# Swapping residues in a nanobody against an anti-sigma factor

The target is an anti-sigma factor from Actinomycetes, or possibly one domain of it.

Target sequence: MSDDITGGPDADADETHGTDEIDGVSIELSNDEALVLFEWLAHRDEAGDLPLEDAAEQRVLSDIHAGLEIALEDALSPEYAELLAAARKNVRDAPQ

The site combines helical residues (F38, E39, A42, H43, D45, E46, S62, H65, A66, E69, I70 and Y80) with loop residues (L72, E73 and A75 through P78). The binder is a nanobody, numbered sequentially along its chain rather than by an antibody convention.

Starting nanobody: EVQLVESGGGLVQAGGSLRLSCVASGISLSRYLTAWYRQPPGNERDWVATIGREKTKYADSVKGRFTVSRDNAKNTLYLQMNSLEPEDTATYYCWDRYYKIWGQGTLVTVSS

Here is the predicted structure of the unmutated complex.
């Protein structure tokens, strides 16, 4: 009998401390925006066609690309082409 | 010229294992958006797995039995297939998402 969880409080208790002390900047993207950016970054990485001035820029873009792959359920989807086309349309047509 | 060439197919008994290779030329497989597909006889081409830079995703029918890996030094993608079943009989293709090209395929036949 390793637990007494069933009679306990909500399982939604936040563990916001510890992780809230992040030294950094957060940017919110919709799933559609993130998928569009992911595709763009993948092509730039493959083509090597950005006029980067410093290796730090390459590092940042590589980290963003990797992070987007991890965050996006659709990145490795067999329906990727259809999902990307829809995402592009939604982003183009979004108000403001 | 950009080319993908699969190899390693053959005849194997159910429960057996095979490792397929996909060698790329004219492109670098360090790109992480390459996939395996298969086409069973008389059927459409089915997705098997995709390997990205950070993750790999598998079709439900092969999870736990198949493993994709990549050797960047050899510019080669692998598909390790274990616990093979007759339903795994198919021509196996690798596919590059960026160039949208297919290899020529390698036949795997699993006998019962």
């Amino acid at each position: 009998m390793s637990d007494d969880i069933t009679g306990g409080p909500d399982a939604d208790a936040d563990e916001t401390h510890g992780t809230d002390e992040i030294d950094g900047v957060s940017i919110e993207l919709s799933n559609d925006e993130a998928l569009v950016l992911f595709e763009w970054l993948a092509h730039r990485d493959e083509a090597g066609d950005l006029p980067l001035e410093d290796a730090a820029e390459q590092r940042v873009l590589s980290d963003i690309h990797a992070g987007l792959e991890i965050a996006l359920e659709d990145a490795l989807s067999p329906e990727y082409a259809e999902l990307l086309a829809a995402a592009r349309k939604n982003v183009r047509d979004a108000p403001q | 010229e950009v080319q993908l060439v699969e190899s390693g197919g053959g005849l194997v008994q159910a429960g057996g294992s095979l490792r397929l290779s996909c060698v790329a030329s004219g492109i670098s497989l360090s790109r992480y958006l390459t996939a395996w597909y298969r086409q069973p006889p008389g059927n459409e081409r089915d997705w098997v797995a995709t390997i990205g830079r950070e993750k790999t995703k598998y079709a439900d029918s092969v999870k736990g039995r198949f493993t994709v890996s990549r050797d960047n030094a050899k510019n080669t993608l692998y598909l390790q297939m274990n616990s093979l079943e007759p339903e795994d009989t198919a021509t196996y293709y690798c596919w590059d998402r960026y160039y949208k090209i297919w290899g020529q395929g390698t036949l795997v036949t699993v006998s019962s």

All structures and binding effects described here are predicted by computer, not measured in a laboratory. Each variant is compared with the parent sequence, the best design up to that point. Swaps always refer to the nanobody.

## T56W

T56W, in CDR2, is a poorer predicted binder than the parent sequence and is dropped. Threonine only grazes target L76, and the much larger tryptophan does no more. The nanobody also shifts on the target, which suggests that the bulk disturbs the fit without adding useful contact.

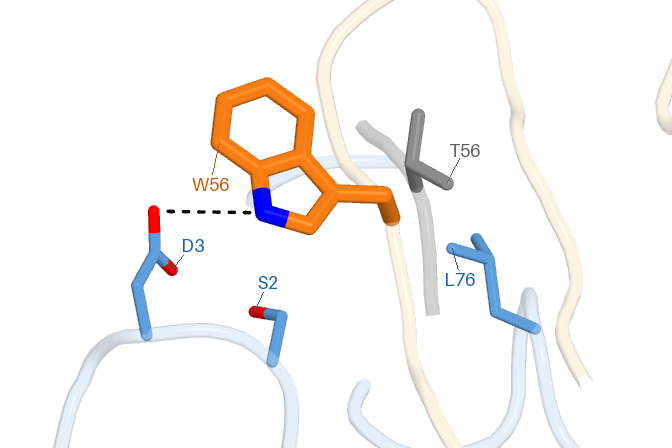
T56W near target L76, with the old side chain gray, the new one orange and target residues blue. Each close-up shows one of several predicted models, with close polar atoms joined by dashes; the description keeps to bonds found in a majority of the models.

## Y32H + E54V

Y32H + E54V comes out ahead in the prediction and becomes the parent sequence. In CDR1, tyrosine has no lasting target contact, whereas histidine rests against target E46 and hydrogen-bonds to it. In CDR2, valine loses glutamate's contact with target A66 but keeps those with E69 and I70, including the backbone hydrogen bond to E69. Removing a negative charge beside a target glutamate may help, though either swap could account for the gain.

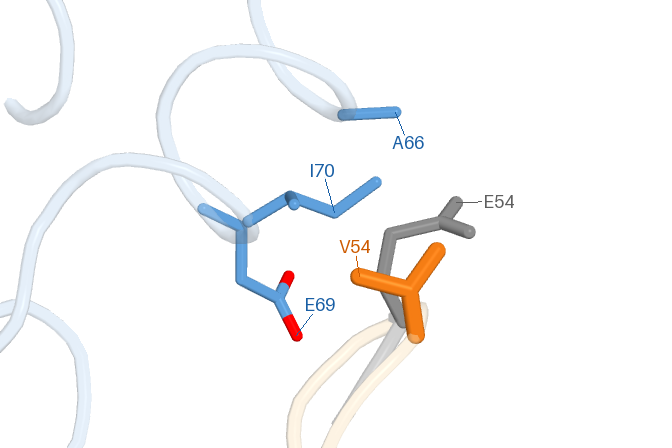
E54V beside target A66, E69 and I70.

## R53T + R97Y

With R53T + R97Y, the nanobody is a far poorer predicted binder, so neither swap stays. Threonine in CDR2 hydrogen-bonds to target E69 but gives up arginine's bond and contact with H65. Tyrosine in CDR3 still lies against target Y80 but lacks arginine's hydrogen bond to the A75 backbone. Other contacts go too, including the salt bridge from binder R31 to target E46. The cost cannot be divided between the swaps.

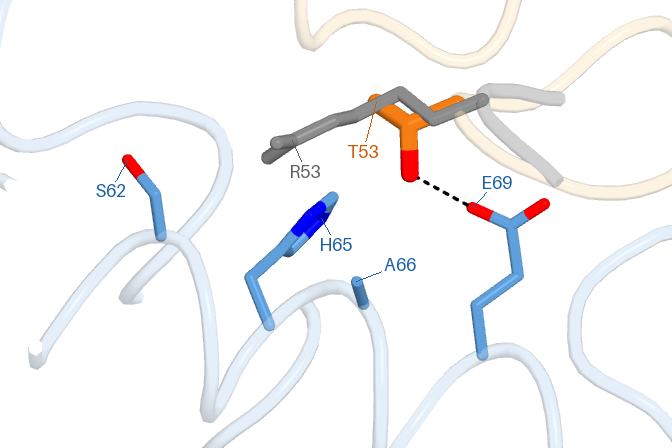
R53T among target S62, H65, A66 and E69.

## T50K + G52N

The CDR2 pair T50K + G52N falls far behind in the prediction and is discarded. In the parent sequence, T50 lies against target L76 and hydrogen-bonds to its backbone, while G52 just brushes target E69 and L76. The variant cannot be placed reliably on the target, so there are no new contacts to interpret. Both replacements are larger, making crowding a possible cause.

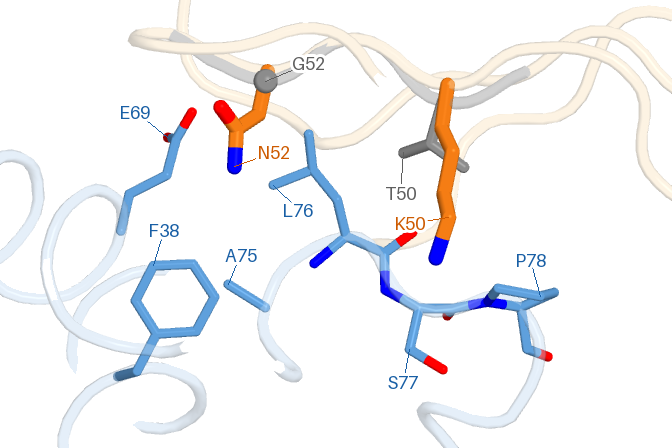
T50K + G52N laid onto the parent sequence's pose, near target F38, E69 and L76.

## L33Y

L33Y, in CDR1, makes a better predicted binder and is carried forward. Leucine touches target F38 and L76. Tyrosine keeps those contacts, reaches E69, hydrogen-bonds to H65 and E69, and adds a backbone hydrogen bond to E46. A ring tipped with a hydroxyl appears well suited to a spot where hydrophobic and polar residues meet. The gain comes despite the loss of binder R31's salt bridge and binder H32's hydrogen bond to target E46, and of binder T50's bond to the target L76 backbone.

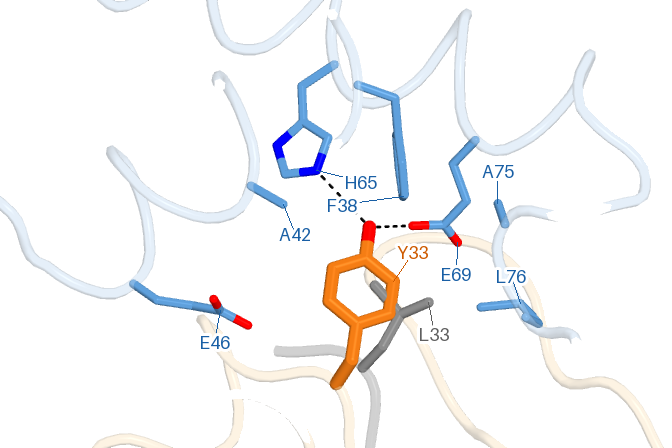
L33Y among target F38, E46, H65, E69 and L76.

## R53S + R97G

R53S + R97G comes out far behind in the prediction, leaving the parent sequence unchanged. Binder R53 now forms a salt bridge with target D45 and hydrogen bonds with S62 and H65. Serine loses these and bonds only to E69. Glycine at 97 loses the hold on target A75 and Y80. Binder Y33 also trades its links to target F38, E46 and H65 for a bond to E39, so the disruption extends beyond the swapped positions.

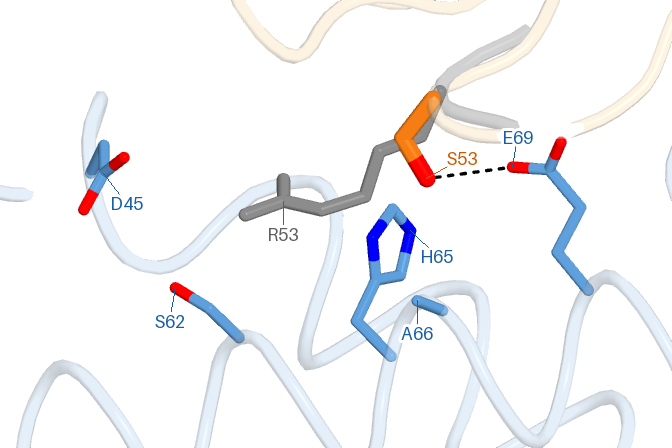
R53S near target D45, S62, H65 and E69.

## G52L + R97G

Combining G52L with R97G gives a far poorer predicted binder, which is set aside. No dependable arrangement of the complex emerges. Leucine adds bulk where glycine sits close to target E69 and L76, and glycine at 97 removes the side chain that reaches target A75 and Y80. Either could be responsible.

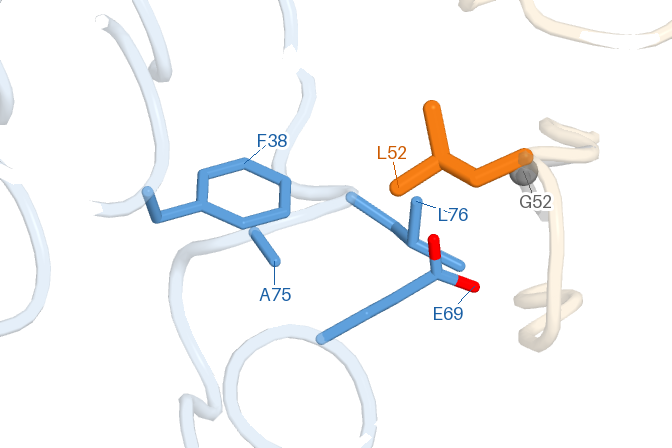
G52L laid onto the parent sequence's pose, near target F38, E69, A75 and L76.

## Y98W

Y98W, in CDR3, is about level with the parent sequence in the prediction and is not adopted. Both rings lie against target H43 and E46, so the larger one finds no new partner. Binder H32 regains a hydrogen bond to target E46 while binder Y33 loses its own.

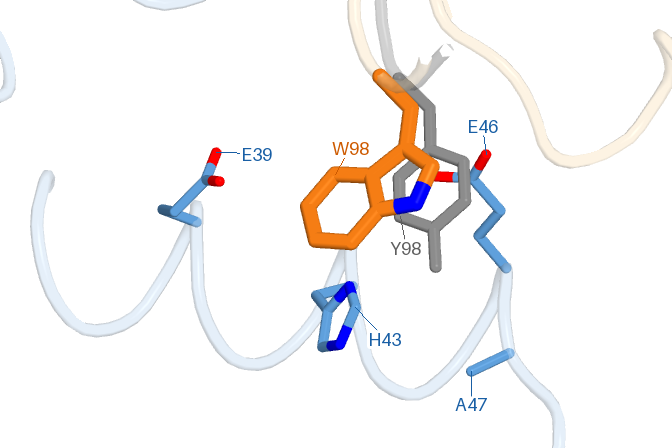
Y98W beside target E39, H43 and E46.

## R31T

Predicted binding is essentially unchanged by R31T in CDR1, and arginine stays. Threonine still touches target D45 but lacks arginine's hydrogen bond to its backbone. That bond, and the positive charge here, seem to contribute little in this parent sequence.

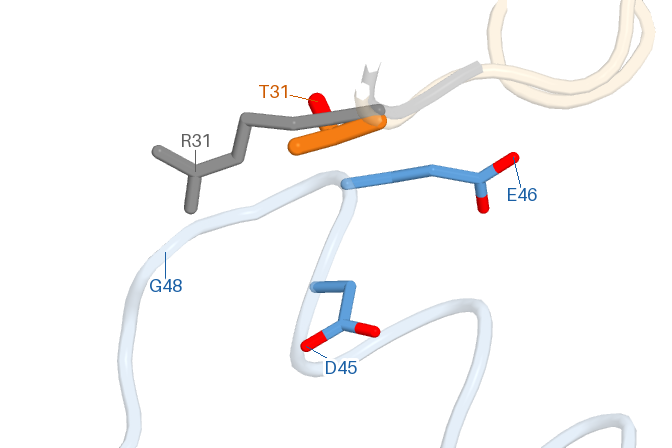
R31T near target D45, E46 and G48.

## G52D

G52D on its own is a far poorer predicted binder and is dropped. Glycine's contact with target E69 and L76 is faint, yet with aspartate the complex has no trustworthy placement. Repulsion from E69 is possible, but the variants carrying neutral asparagine or leucine here lose their placement too. A simpler inference is that the position has no room for these side chains, or needs a backbone shape that glycine allows.

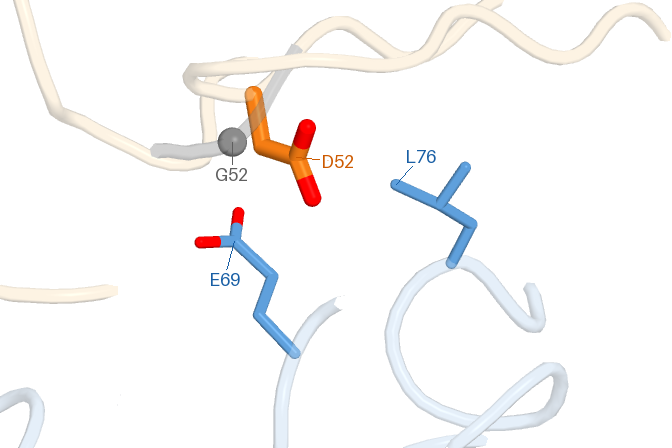
G52D next to target E69 and L76.

## R97G

Taken alone, R97G lands far behind in the prediction, so arginine is retained. Its hydrogen bond to the target A75 backbone and its contact with Y80 both vanish, and glycine makes no stable contact in their place. Arginine probably suits this spot because its long chain can lie along a ring while its tip donates a hydrogen bond. This swap could by itself explain much of the loss in the earlier pairs containing it.

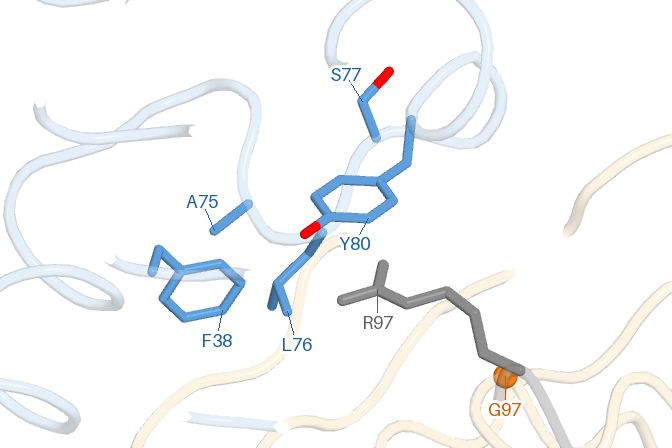
R97G near target A75, L76 and Y80.

## H32R + Y33L

H32R + Y33L is a poorer predicted binder and is not kept. Arginine at 32 forms a salt bridge with target E46, which histidine only touches, and binder Y99 also engages E46. Leucine at 33 keeps target F38 and L76 but surrenders tyrosine's hydrogen bonds to E46, H65 and E69. Given the earlier result for L33Y, the new salt bridge probably fails to make up for the missing tyrosine.

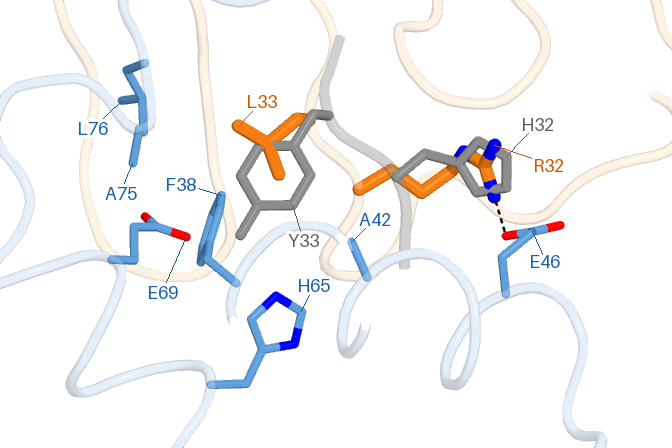
H32R + Y33L among target F38, E46, H65, E69 and L76.

## R31K + Y98R

R31K + Y98R comes out ahead in the prediction and takes over as the parent sequence. Lysine at 31 loses the bond to the target D45 backbone but touches both D45 and E46. Arginine at 98 preserves tyrosine's contacts with target H43 and E46 and adds salt bridges to E39 and E46. Binder Y33 loses its backbone bond to target E46. A positive charge between target glutamates is a plausible source of the gain, although this pair does not isolate it.

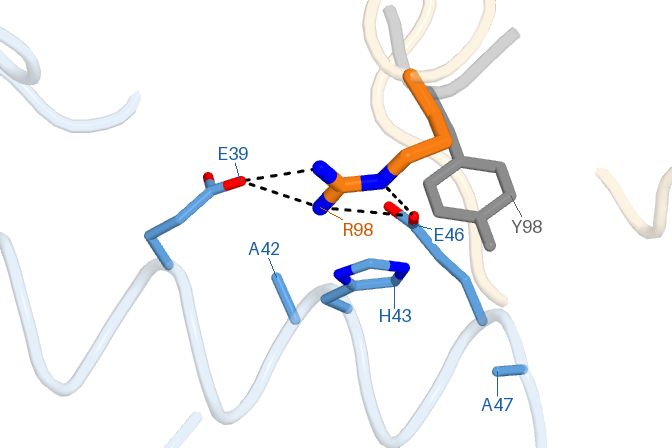
Y98R among target E39, H43 and E46.

## H32N + G52E

The variant H32N + G52E is a far poorer predicted binder, and both swaps are discarded. Binder H32 ordinarily rests on target E46, with binder G52 close to target E69 and L76, but here the position of the whole nanobody becomes uncertain. This matches the other variants that replace G52, so little can be learned about asparagine at 32.

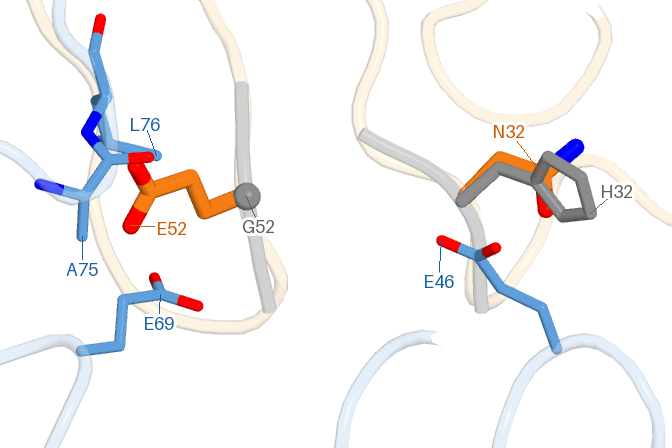
H32N + G52E laid onto the parent sequence's pose, near target E46, E69 and L76.

## V54Y

V54Y comes out roughly even in the prediction, and valine stays. Tyrosine keeps the backbone bond to target E69 and the contacts with E69 and I70, and also spreads onto H65 and A66. Binder K55 gains contact with target E69 as well. The contacts do not explain why this broader footprint brings no benefit.

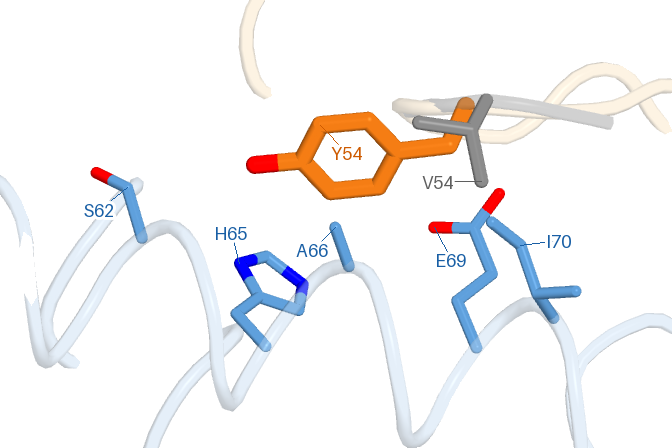
V54Y along target H65, A66, E69 and I70.

## R98Q

R98Q falls behind in the prediction and is not carried forward. Neutral glutamine touches only target H43, losing the salt bridges to E39 and E46. Binder K31 also leaves target D45, while binder H32 gains a bond to target E46. This single swap supports the idea that arginine's charge and reach matter at 98.

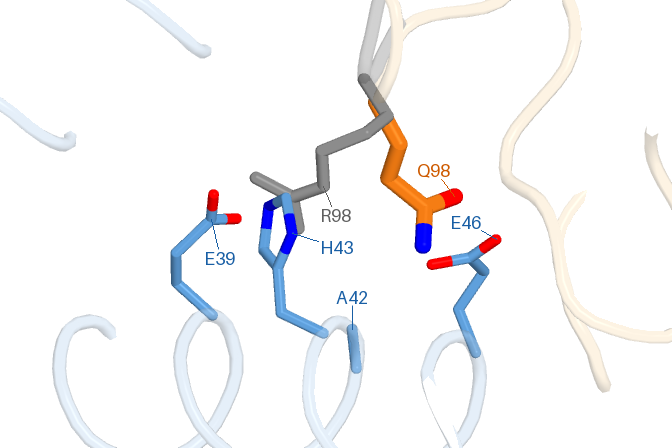
R98Q near target E39, H43 and E46.

## Y33R + R98M

Together, Y33R + R98M make a far poorer predicted binder, so the parent sequence stands. Arginine at 33 keeps target F38 and L76 but exchanges the bonds to H65 and E69 for a salt bridge to E39 and a hydrogen bond to Y80. Methionine at 98 lies against target A42, H43 and E46 but cannot form salt bridges. Binder K31 loses its contacts, and binder R97 its bond to target A75. Although some new bonds appear elsewhere, moving the positive charge evidently does not replace the earlier arrangement.

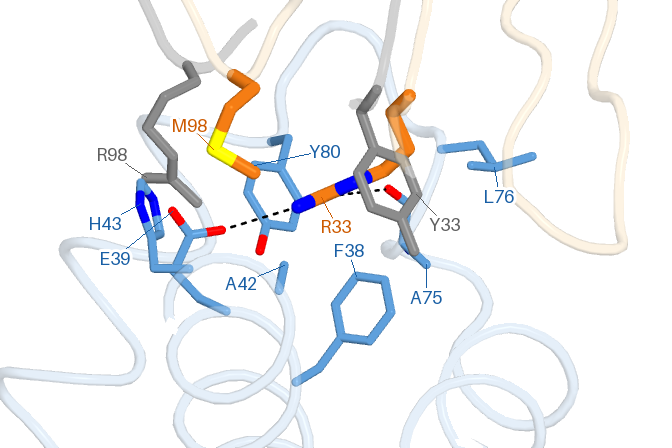
Y33R + R98M among target F38, E39, H43, L76 and Y80.

## Y33N + R97H

Y33N + R97H ends up far behind in the prediction and is dropped. Asparagine at 33 bonds to the target A75 backbone but loses tyrosine's contacts with F38, H65, E69 and L76. Histidine at 97 still touches target Y80 but lacks arginine's bond to A75. Both shorter side chains give up useful-looking contacts, and their effects cannot be separated.

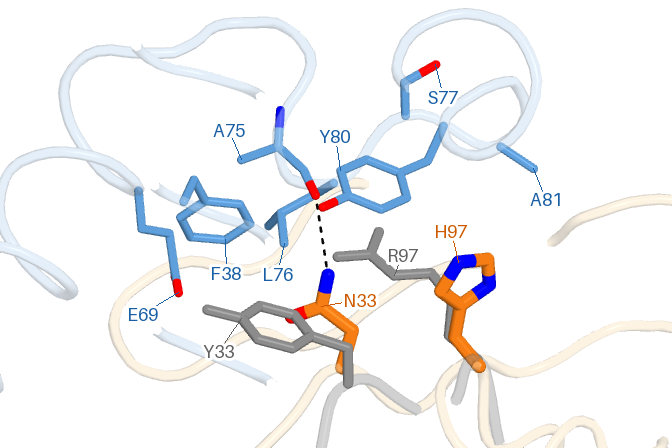
Y33N + R97H near target F38, E69, A75, L76 and Y80.

## The resulting design

The best design carries R31K + Y32H + L33Y + E54V + Y98R. It is a far better predicted binder than the starting nanobody, and its interface is modelled with confidence.

Final nanobody: EVQLVESGGGLVQAGGSLRLSCVASGISLSKHYTAWYRQPPGNERDWVATIGRVKTKYADSVKGRFTVSRDNAKNTLYLQMNSLEPEDTATYYCWDRRYKIWGQGTLVTVSS

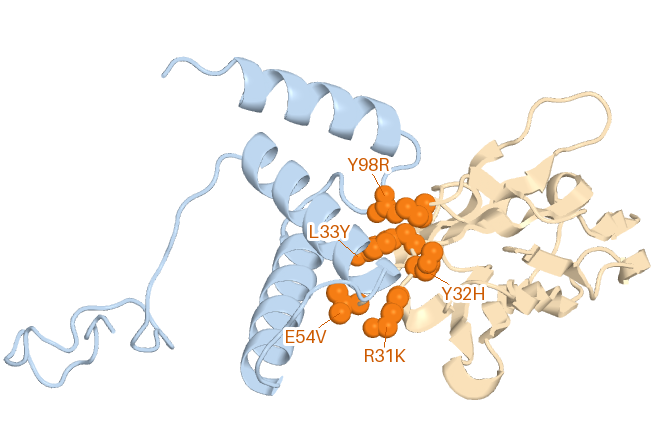
The whole final complex, with the target pale blue, the binder pale orange and side chains that differ from the start as orange spheres.

## What this target wants

The predictions favor tyrosine at binder position 33, spanning hydrophobic target F38 and L76 while hydrogen-bonding to H65 and E69. They favor arginine at 97, reaching target Y80 and the A75 backbone, and arginine at 98, pairing with target E39 and E46. Binder R53 links target D45, S62, H65 and E69 and looks worth keeping, though it is never swapped alone. Binder W47, T50, K55 and K57 fill out the interface around target I70, L76 and P78.

Binder positions 31 and 54 appear more tolerant: threonine serves about as well as arginine at 31, and tyrosine about as well as valine at 54. Histidine at 32 touches target E46, but its separate contribution is unresolved.

The predictions argue against replacing binder G52, putting tryptophan at 56, or giving up Y33, R97 or R98. Extra bulk or a new salt bridge is not enough in itself, and the favored side chains tend to combine close contact with a well-placed polar tip.